# Mutating a minibinder against a bacterial prophage protein

Target, a bacterial prophage protein: MKSIELTPLQPKRNQLAAVACKIFGHKYRLTKRYQSHLKEFECTHCKKQYTLDGYGHYTPLTPKMRRINEVYENFYITKMSRTS

Starting binder: DLKKRKIKKLLEEMVNIAVSFANREGYPDAEKYKNEFKSIAKDLVKDDDDDEESLSEMKSFVKLLESIVPEDPDAIAEINSLWDRLLEIFDNN

Every structure and binding effect described here is computed by a model rather than measured.

## Glu57Asp + Lys63His + Leu64Tyr

Glu57Asp + Lys63His + Leu64Tyr likely makes the binder looser than the starting sequence, our first template. All three positions lie in the binder's helix 3. Glu57 hydrogen-bonds to target Thr62 and forms a salt bridge with target Lys64, Lys63 rests against target Gly54, and Leu64 meets target Ile68 and Tyr72. The mutant cannot be placed reliably. A shorter acid may fall short of its partners, or tyrosine may crowd the leucine's site, but these effects cannot be separated.

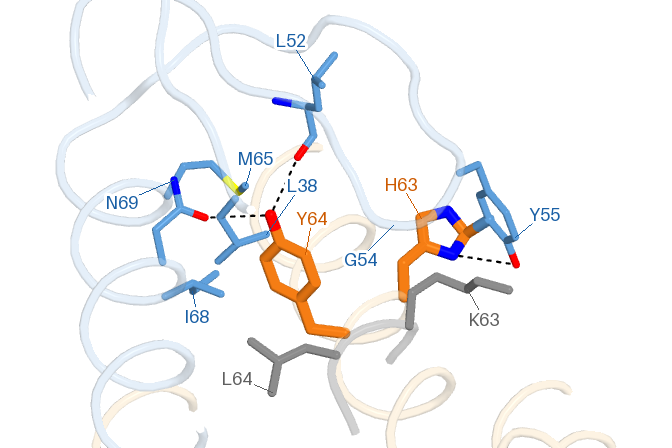
Leu64Tyr and Lys63His near target Gly54, Met65 and Ile68, with old side chains gray, new ones orange and target residues blue. The close-ups each come from a single predicted structure, whose polar contacts are dashed; the text follows the consensus of the predictions, so the two can differ.

## Tyr33His + Lys59Arg + Ser60Ala

With Tyr33His + Lys59Arg + Ser60Ala in place, the target is predicted to be engaged about as well as by the template. Tyr33, in helix 2, lies against target Phe75 and hydrogen-bonds to target Thr78 and the Asn74 backbone. In helix 3, Lys59 contacts target Gly54 and Tyr55, while Ser60 bonds to that glycine's backbone. The mutant's pose is uncertain, and a tie could conceal opposing effects.

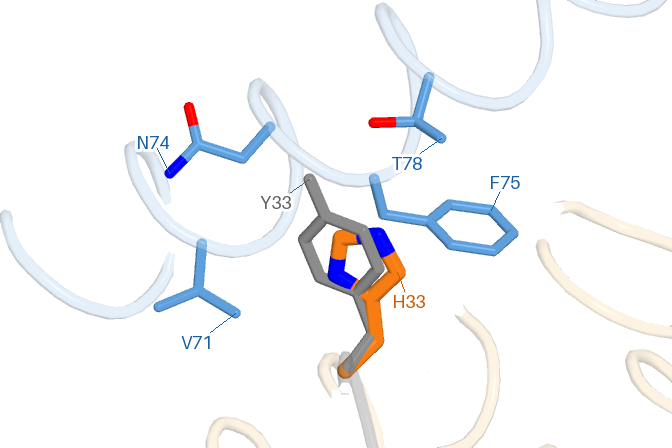
Tyr33His beside target Val71, Asn74, Phe75 and Thr78.

## Lys6Arg

Should Lys6Arg be made, predicted recognition of the target continues essentially unaltered. This helix 1 position has no lasting target contact, and the mutation preserves its charge. Even so, the model finds no dependable pose, which suggests that this template's placement is easily unsettled.

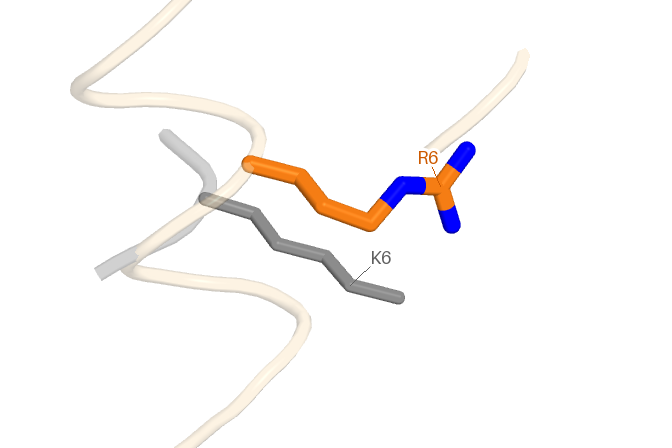
Lys6Arg, with no target residue close enough to draw.

## Asp49Gln

Asp49Gln likely leaves the binder neither tighter nor looser. The loop residue Asp49 only grazes target Lys64, whereas glutamine hydrogen-bonds to it. An exposed hydrogen bond competes with water, and the negative charge is gone, which may explain why the new contact brings no gain.

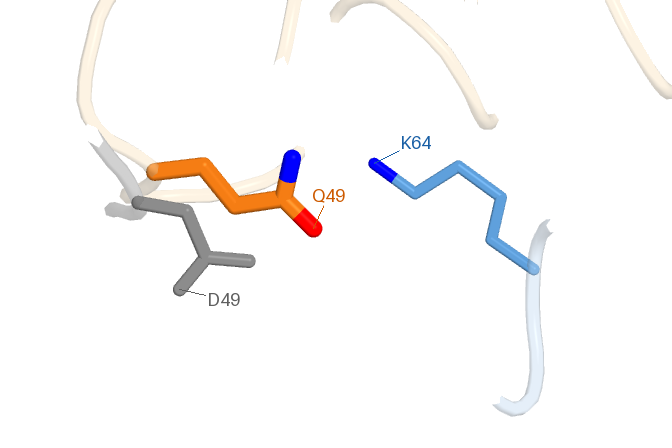
Asp49Gln beside target Lys64.

## Ile40Val + Asp43Arg + Phe61Met

With Ile40Val + Asp43Arg + Phe61Met, modelled engagement is worse than the template's. In helix 2, Ile40 nestles against target Arg67, Ile68 and Val71, and Asp43 forms a salt bridge with that arginine. Phe61, in helix 3, just brushes target Ile68. No trustworthy pose emerges. Putting a positive charge opposite target Arg67 is a plausible cause, though valine also offers less nonpolar surface than isoleucine.

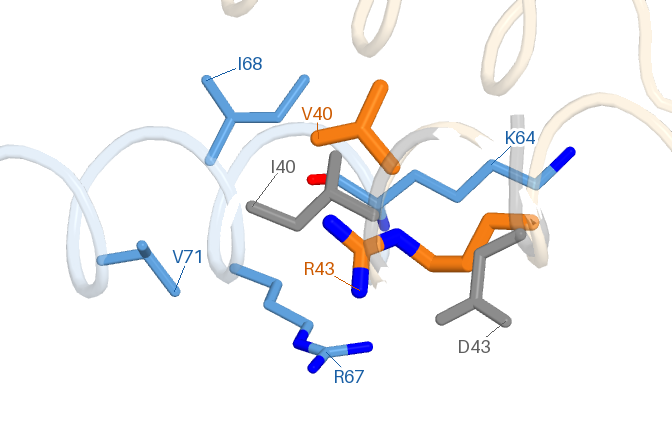
Ile40Val and Asp43Arg laid onto the template's pose, near target Lys64, Arg67, Ile68 and Val71.

## Tyr33Phe + Glu36Gly + Leu44Ala

Should Tyr33Phe + Glu36Gly + Leu44Ala be made, recognition is expected to deteriorate. Phenylalanine lacks the hydroxyl that Tyr33 offers target Asn74 and Thr78. Glu36 lightly touches target Arg67 and Val71, and Leu44 skims target Lys64 and Ile68. Glycine may also destabilize helix 2, which carries all three. With the new pose unresolved, any of these changes could contribute.

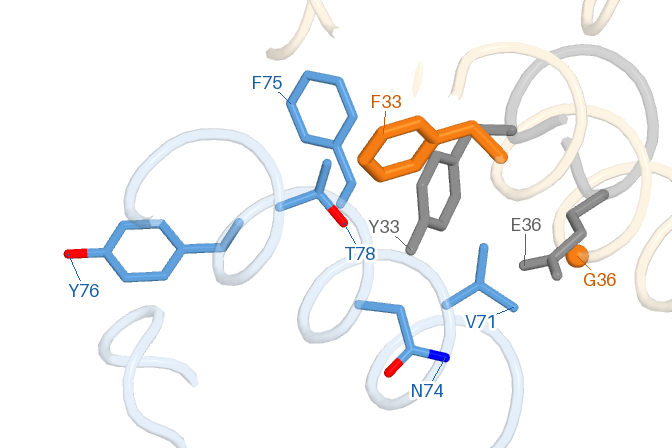
Tyr33Phe and Glu36Gly near target Val71, Asn74, Phe75 and Thr78.

## Glu53Val + Lys63Arg + Ile68Val

Glu53Val + Lys63Arg + Ile68Val likely makes the binder far tighter, and this design becomes the template. The loop residue at 53 gives up a faint contact with target Thr62. In helix 3, Arg63 stays against target Gly54, and Val68 keeps the contact with target Phe75.

More happens elsewhere. Binder Asp29, Ala30 and Ser56 gain packing against target Thr78, Phe75 and Asp53, respectively. Binder Ser60 leaves target Asp53, binder Leu64 leaves target Ile68, and binder Ser67 loses its hydrogen bond to target Tyr72. The binder seems to settle differently, but no single mutation can be credited.

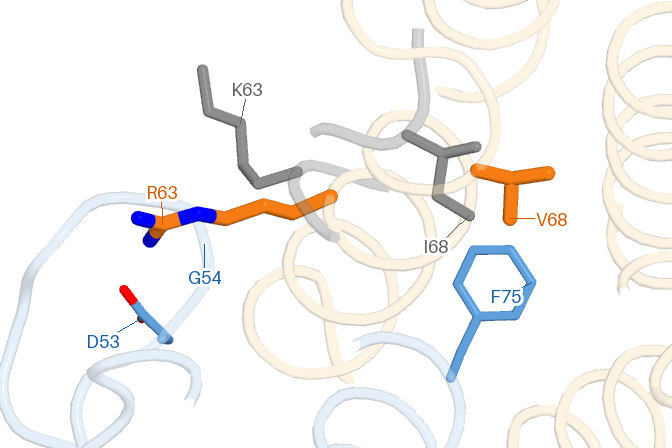
Lys63Arg and Ile68Val with target Asp53, Gly54 and Phe75.

## Ile40Lys

With Ile40Lys in place, predicted engagement is far worse than the template's, and the pose is no longer dependable. Isoleucine fits against target Ile68, Val71 and Arg67. Lysine probably brings a charge into a largely nonpolar site, right beside a positive arginine. Because this mutation stands alone, the loss belongs to position 40.

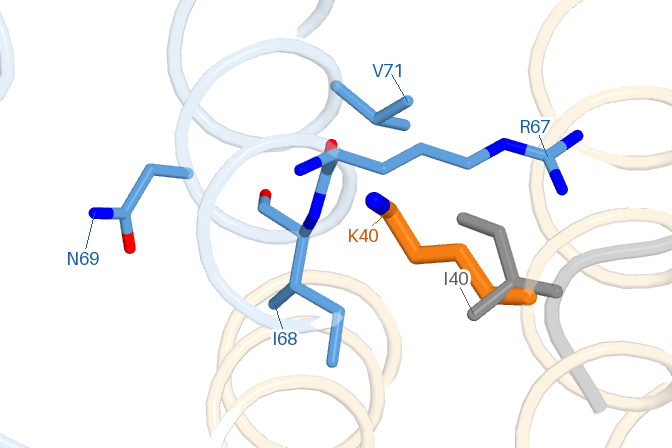
Ile40Lys laid onto the template's pose, near target Arg67, Ile68 and Val71.

## Lys59Arg

Should Lys59Arg be made, predicted recognition improves, so the mutation joins the template. Arginine contacts the same target residues as lysine, Gly54 and Tyr55. Its broad, flat guanidinium group may lie better against this loop, although the contacts alone do not explain the gain. The earlier tie that included Lys59Arg involved other mutations and a different template.

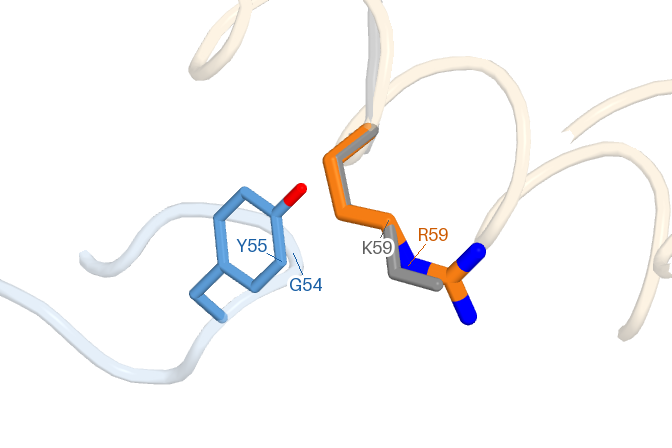
Lys59Arg beside target Gly54 and Tyr55.

## Ser67Ala

Ser67Ala likely makes the binder looser than the template. Alanine still touches target Tyr72, but the backbone hydrogen bond between this helix 3 position and target Lys79 disappears. Binder Tyr33 also loses target Asn74, and Asp29 loses target Thr78, while binder Tyr27 gains target Phe75. Alanine retains the backbone atoms, so removing the hydroxyl probably acts indirectly, by shifting how the binder sits.

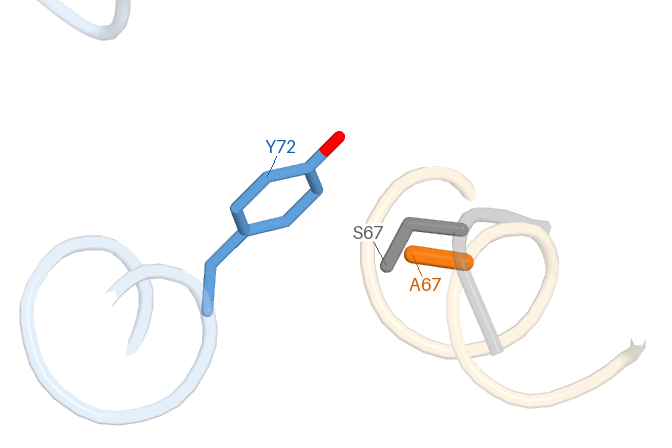
Ser67Ala beside target Tyr72.

## Tyr33His + Glu36Asp

With Tyr33His + Glu36Asp, the target is predicted to be engaged far worse than by the template. Histidine keeps target Phe75 but loses Asn74 and Thr78, hydrogen bonds included. Asp36 stays against target Val71 and adds a salt bridge to target Arg67. Binder Tyr27 and Pro28 gain contacts, while Asp29, Leu44 and Ser56 lose some. The new salt bridge evidently does not offset the losses.

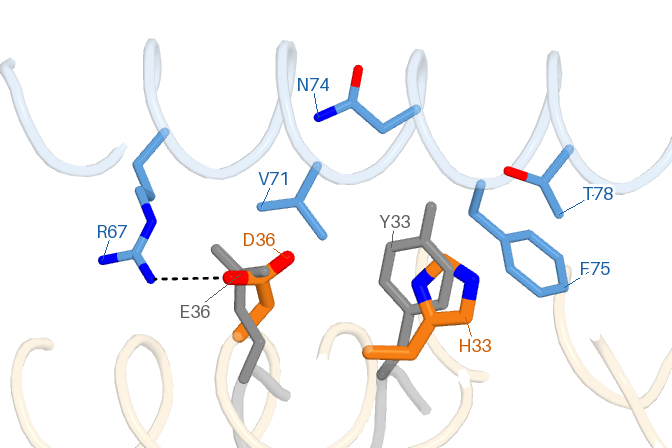
Tyr33His and Glu36Asp with target Arg67, Val71, Asn74, Phe75 and Thr78.

## Lys42Arg + Asp47Gly

Should Lys42Arg + Asp47Gly be made, modelled recognition stays much the same. Neither position, one in helix 2 and one in the following loop, holds a steady target contact before or after. Binder Asp29 gains packing against target Arg82 and Leu44 loses target Lys64, with no apparent net effect. The template stands.

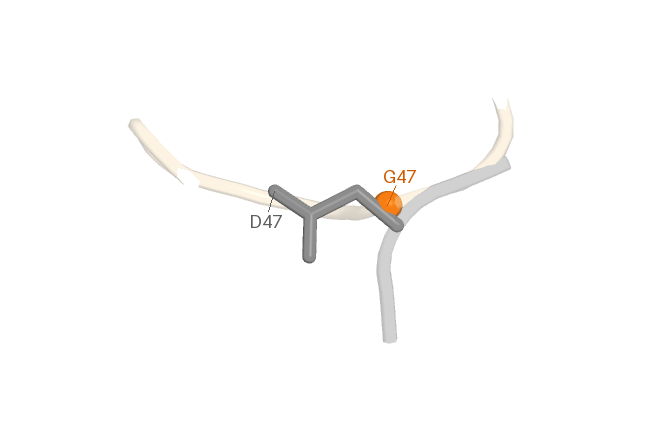
Asp47Gly, with no target residue within drawing range.

## Tyr33Leu + Trp83Met

Tyr33Leu + Trp83Met likely makes the binder much looser. Leucine preserves contact with target Phe75, but its side chain cannot hydrogen-bond to target Asn74 or Thr78. In helix 4, methionine loses the tryptophan's marginal contact with target Tyr55. Binder Tyr27 gains target Phe75, while Asp29 loses target Thr78 and Ser67 its bond to target Lys79. Nonpolar contact alone seems insufficient at 33, though replacing the tryptophan could also disturb the fold.

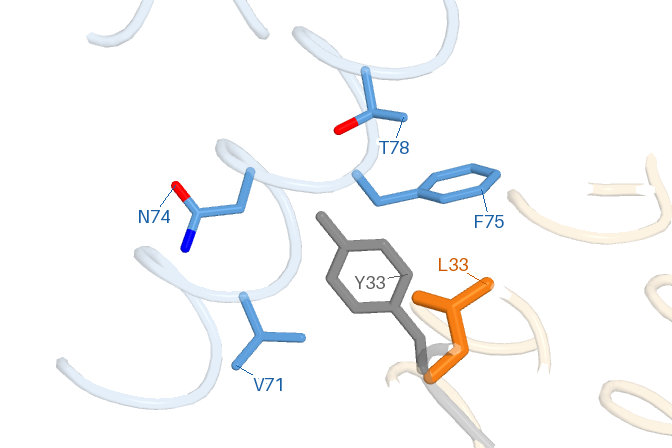
Tyr33Leu among target Val71, Asn74, Phe75 and Thr78.

## Tyr33His

With Tyr33His alone, predicted engagement is far worse than the template's. Histidine again keeps only target Phe75, and binder Ser56 loses its hydrogen bond to target Thr59. Although histidine is aromatic and polar, it is probably too short to reach target Asn74 and Thr78 in this pose. Its earlier appearance in a tie came with other mutations, including Lys59Arg, on a weaker template where the tyrosine may have mattered less.

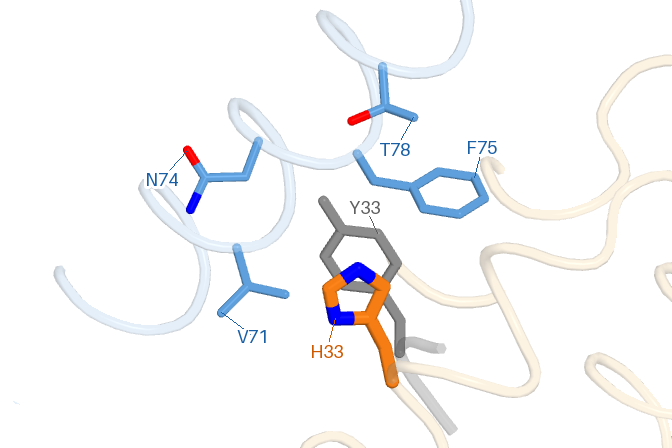
Tyr33His with target Val71, Asn74, Phe75 and Thr78.

## Asp1Ser + Phe21Tyr

Should Asp1Ser + Phe21Tyr be made, recognition is expected to improve, and both mutations pass into the template. Neither the N-terminal residue nor position 21, in helix 1, makes a persistent target contact in either form. The contacts therefore offer no explanation. An effect on the binder's own fold is possible, but could come from either mutation.

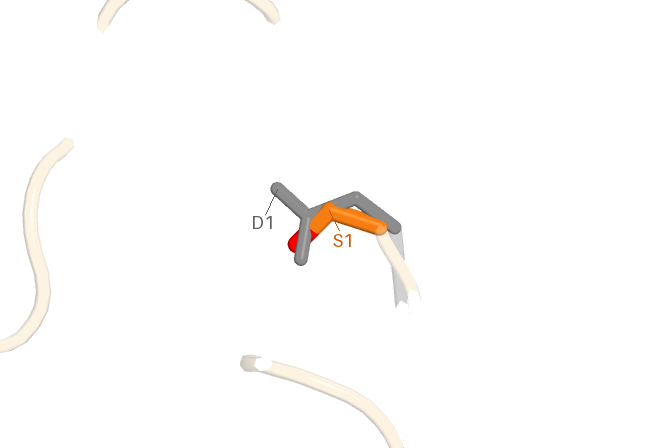
Asp1Ser, with no target residue near enough to show.

## Ile40Gln + Leu44Arg

Ile40Gln + Leu44Arg likely makes the binder far looser than the template, and the model cannot settle on a pose. Glutamine puts a polar amide where isoleucine meets target Ile68 and Val71. One helical turn along, arginine replaces a leucine lying against target Lys64, bringing like charges together. Either could be costly.

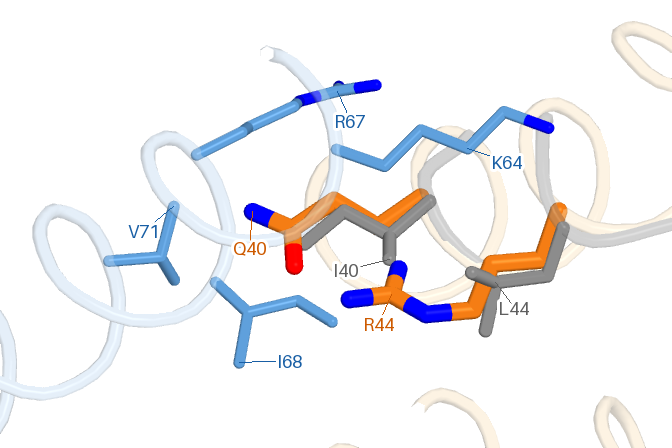
Ile40Gln and Leu44Arg laid onto the template's pose, near target Lys64, Arg67, Ile68 and Val71.

## Asp29Pro + Ile40Phe

With Asp29Pro + Ile40Phe, modelled engagement falls far below the template's. Proline, early in helix 2, touches target Thr78 and Arg82 but forfeits the aspartate's salt bridge to that arginine. Phenylalanine retains target Arg67 and Val71 but misses Ile68. Binder Tyr33 also loses target Asn74, and Ser56 its bond to target Thr59. The ring may be too bulky for the site, though the lost salt bridge could matter as much.

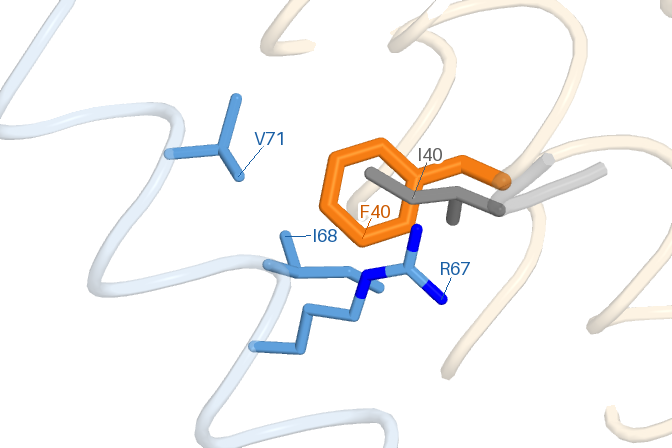
Ile40Phe beside target Arg67, Ile68 and Val71.

## Asn23Glu + Tyr33His + Glu36Asp

Should Asn23Glu + Tyr33His + Glu36Asp be made, predicted recognition deteriorates sharply. Position 23, in helix 1, stays out of contact. Asp36 merely matches the contacts with target Arg67 and Val71 that Glu36 makes in this template, while histidine again loses target Asn74 and Thr78. Binder Tyr27 and Pro28 gain contacts as Asp29 and Ala30 lose theirs. Given its effect alone, Tyr33His is the likeliest cause.

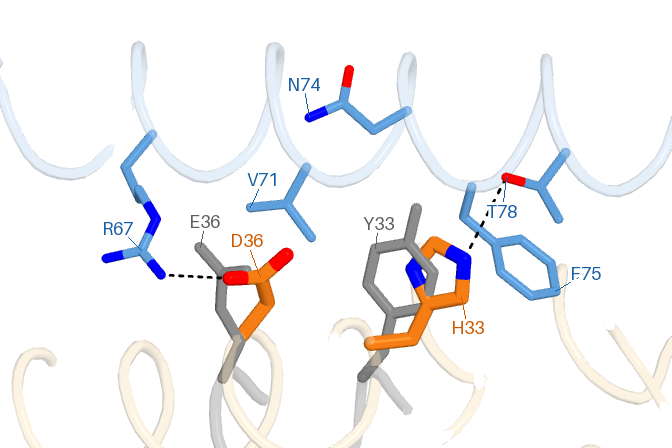
Tyr33His and Glu36Asp near target Arg67, Val71, Asn74, Phe75 and Thr78.

## The resulting binder

The best design carries Asp1Ser + Phe21Tyr + Glu53Val + Lys59Arg + Lys63Arg + Ile68Val. It is predicted to bind far better than the starting sequence, and its interface is modelled with confidence.

Final binder: SLKKRKIKKLLEEMVNIAVSYANREGYPDAEKYKNEFKSIAKDLVKDDDDDEVSLSEMRSFVRLLESVVPEDPDAIAEINSLWDRLLEIFDNN

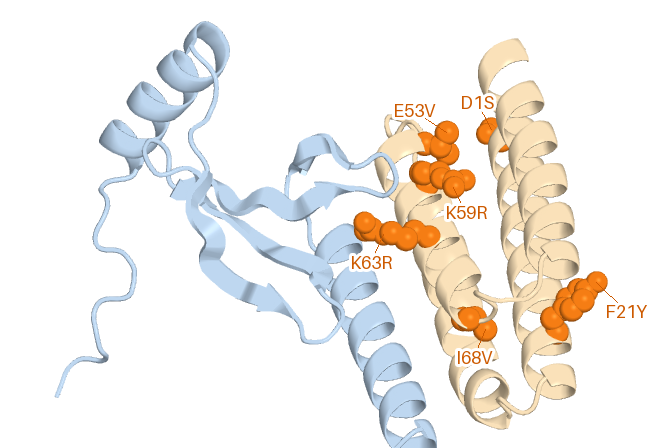
The whole final complex, with the target pale blue, the binder pale orange and side chains that differ from the start as orange spheres.

## What this target wants

The predictions favor a binder whose helices 2 and 3 cover the target's helical surface from Lys64 to Arg82, with helix 3 also reaching the loop at Gly54 and Tyr55.

On helix 2, the clearest preferences are tyrosine at 33, which reaches target Asn74 and Thr78 while lying against Phe75, and isoleucine at 40, against target Ile68 and Val71. Around them, binder Asp29 pairs with target Arg82, and binder Glu36 and Asp43 with target Arg67. These acids suit the positive surface, though none is tested alone.

On helix 3, single mutations favor arginine over lysine at 59 and serine over alanine at 67. Binder Arg63, which in the final model hydrogen-bonds to the backbone of target Leu52 and Asp53, and binder Val68, against target Phe75, are supported only together with Val53. Binder Glu57 and Ser60 supply further hydrogen bonds, and Leu64 gives nonpolar contact with target Val71 and Tyr72.

The predictions argue against shortening Tyr33 or putting a positive charge at 40. Less certainly, because the evidence comes from combined mutations, they discourage removing the hydroxyl at 33, using smaller, polar or bulky residues at 40, and placing arginine at 43 or 44, opposite the target's own positive charges.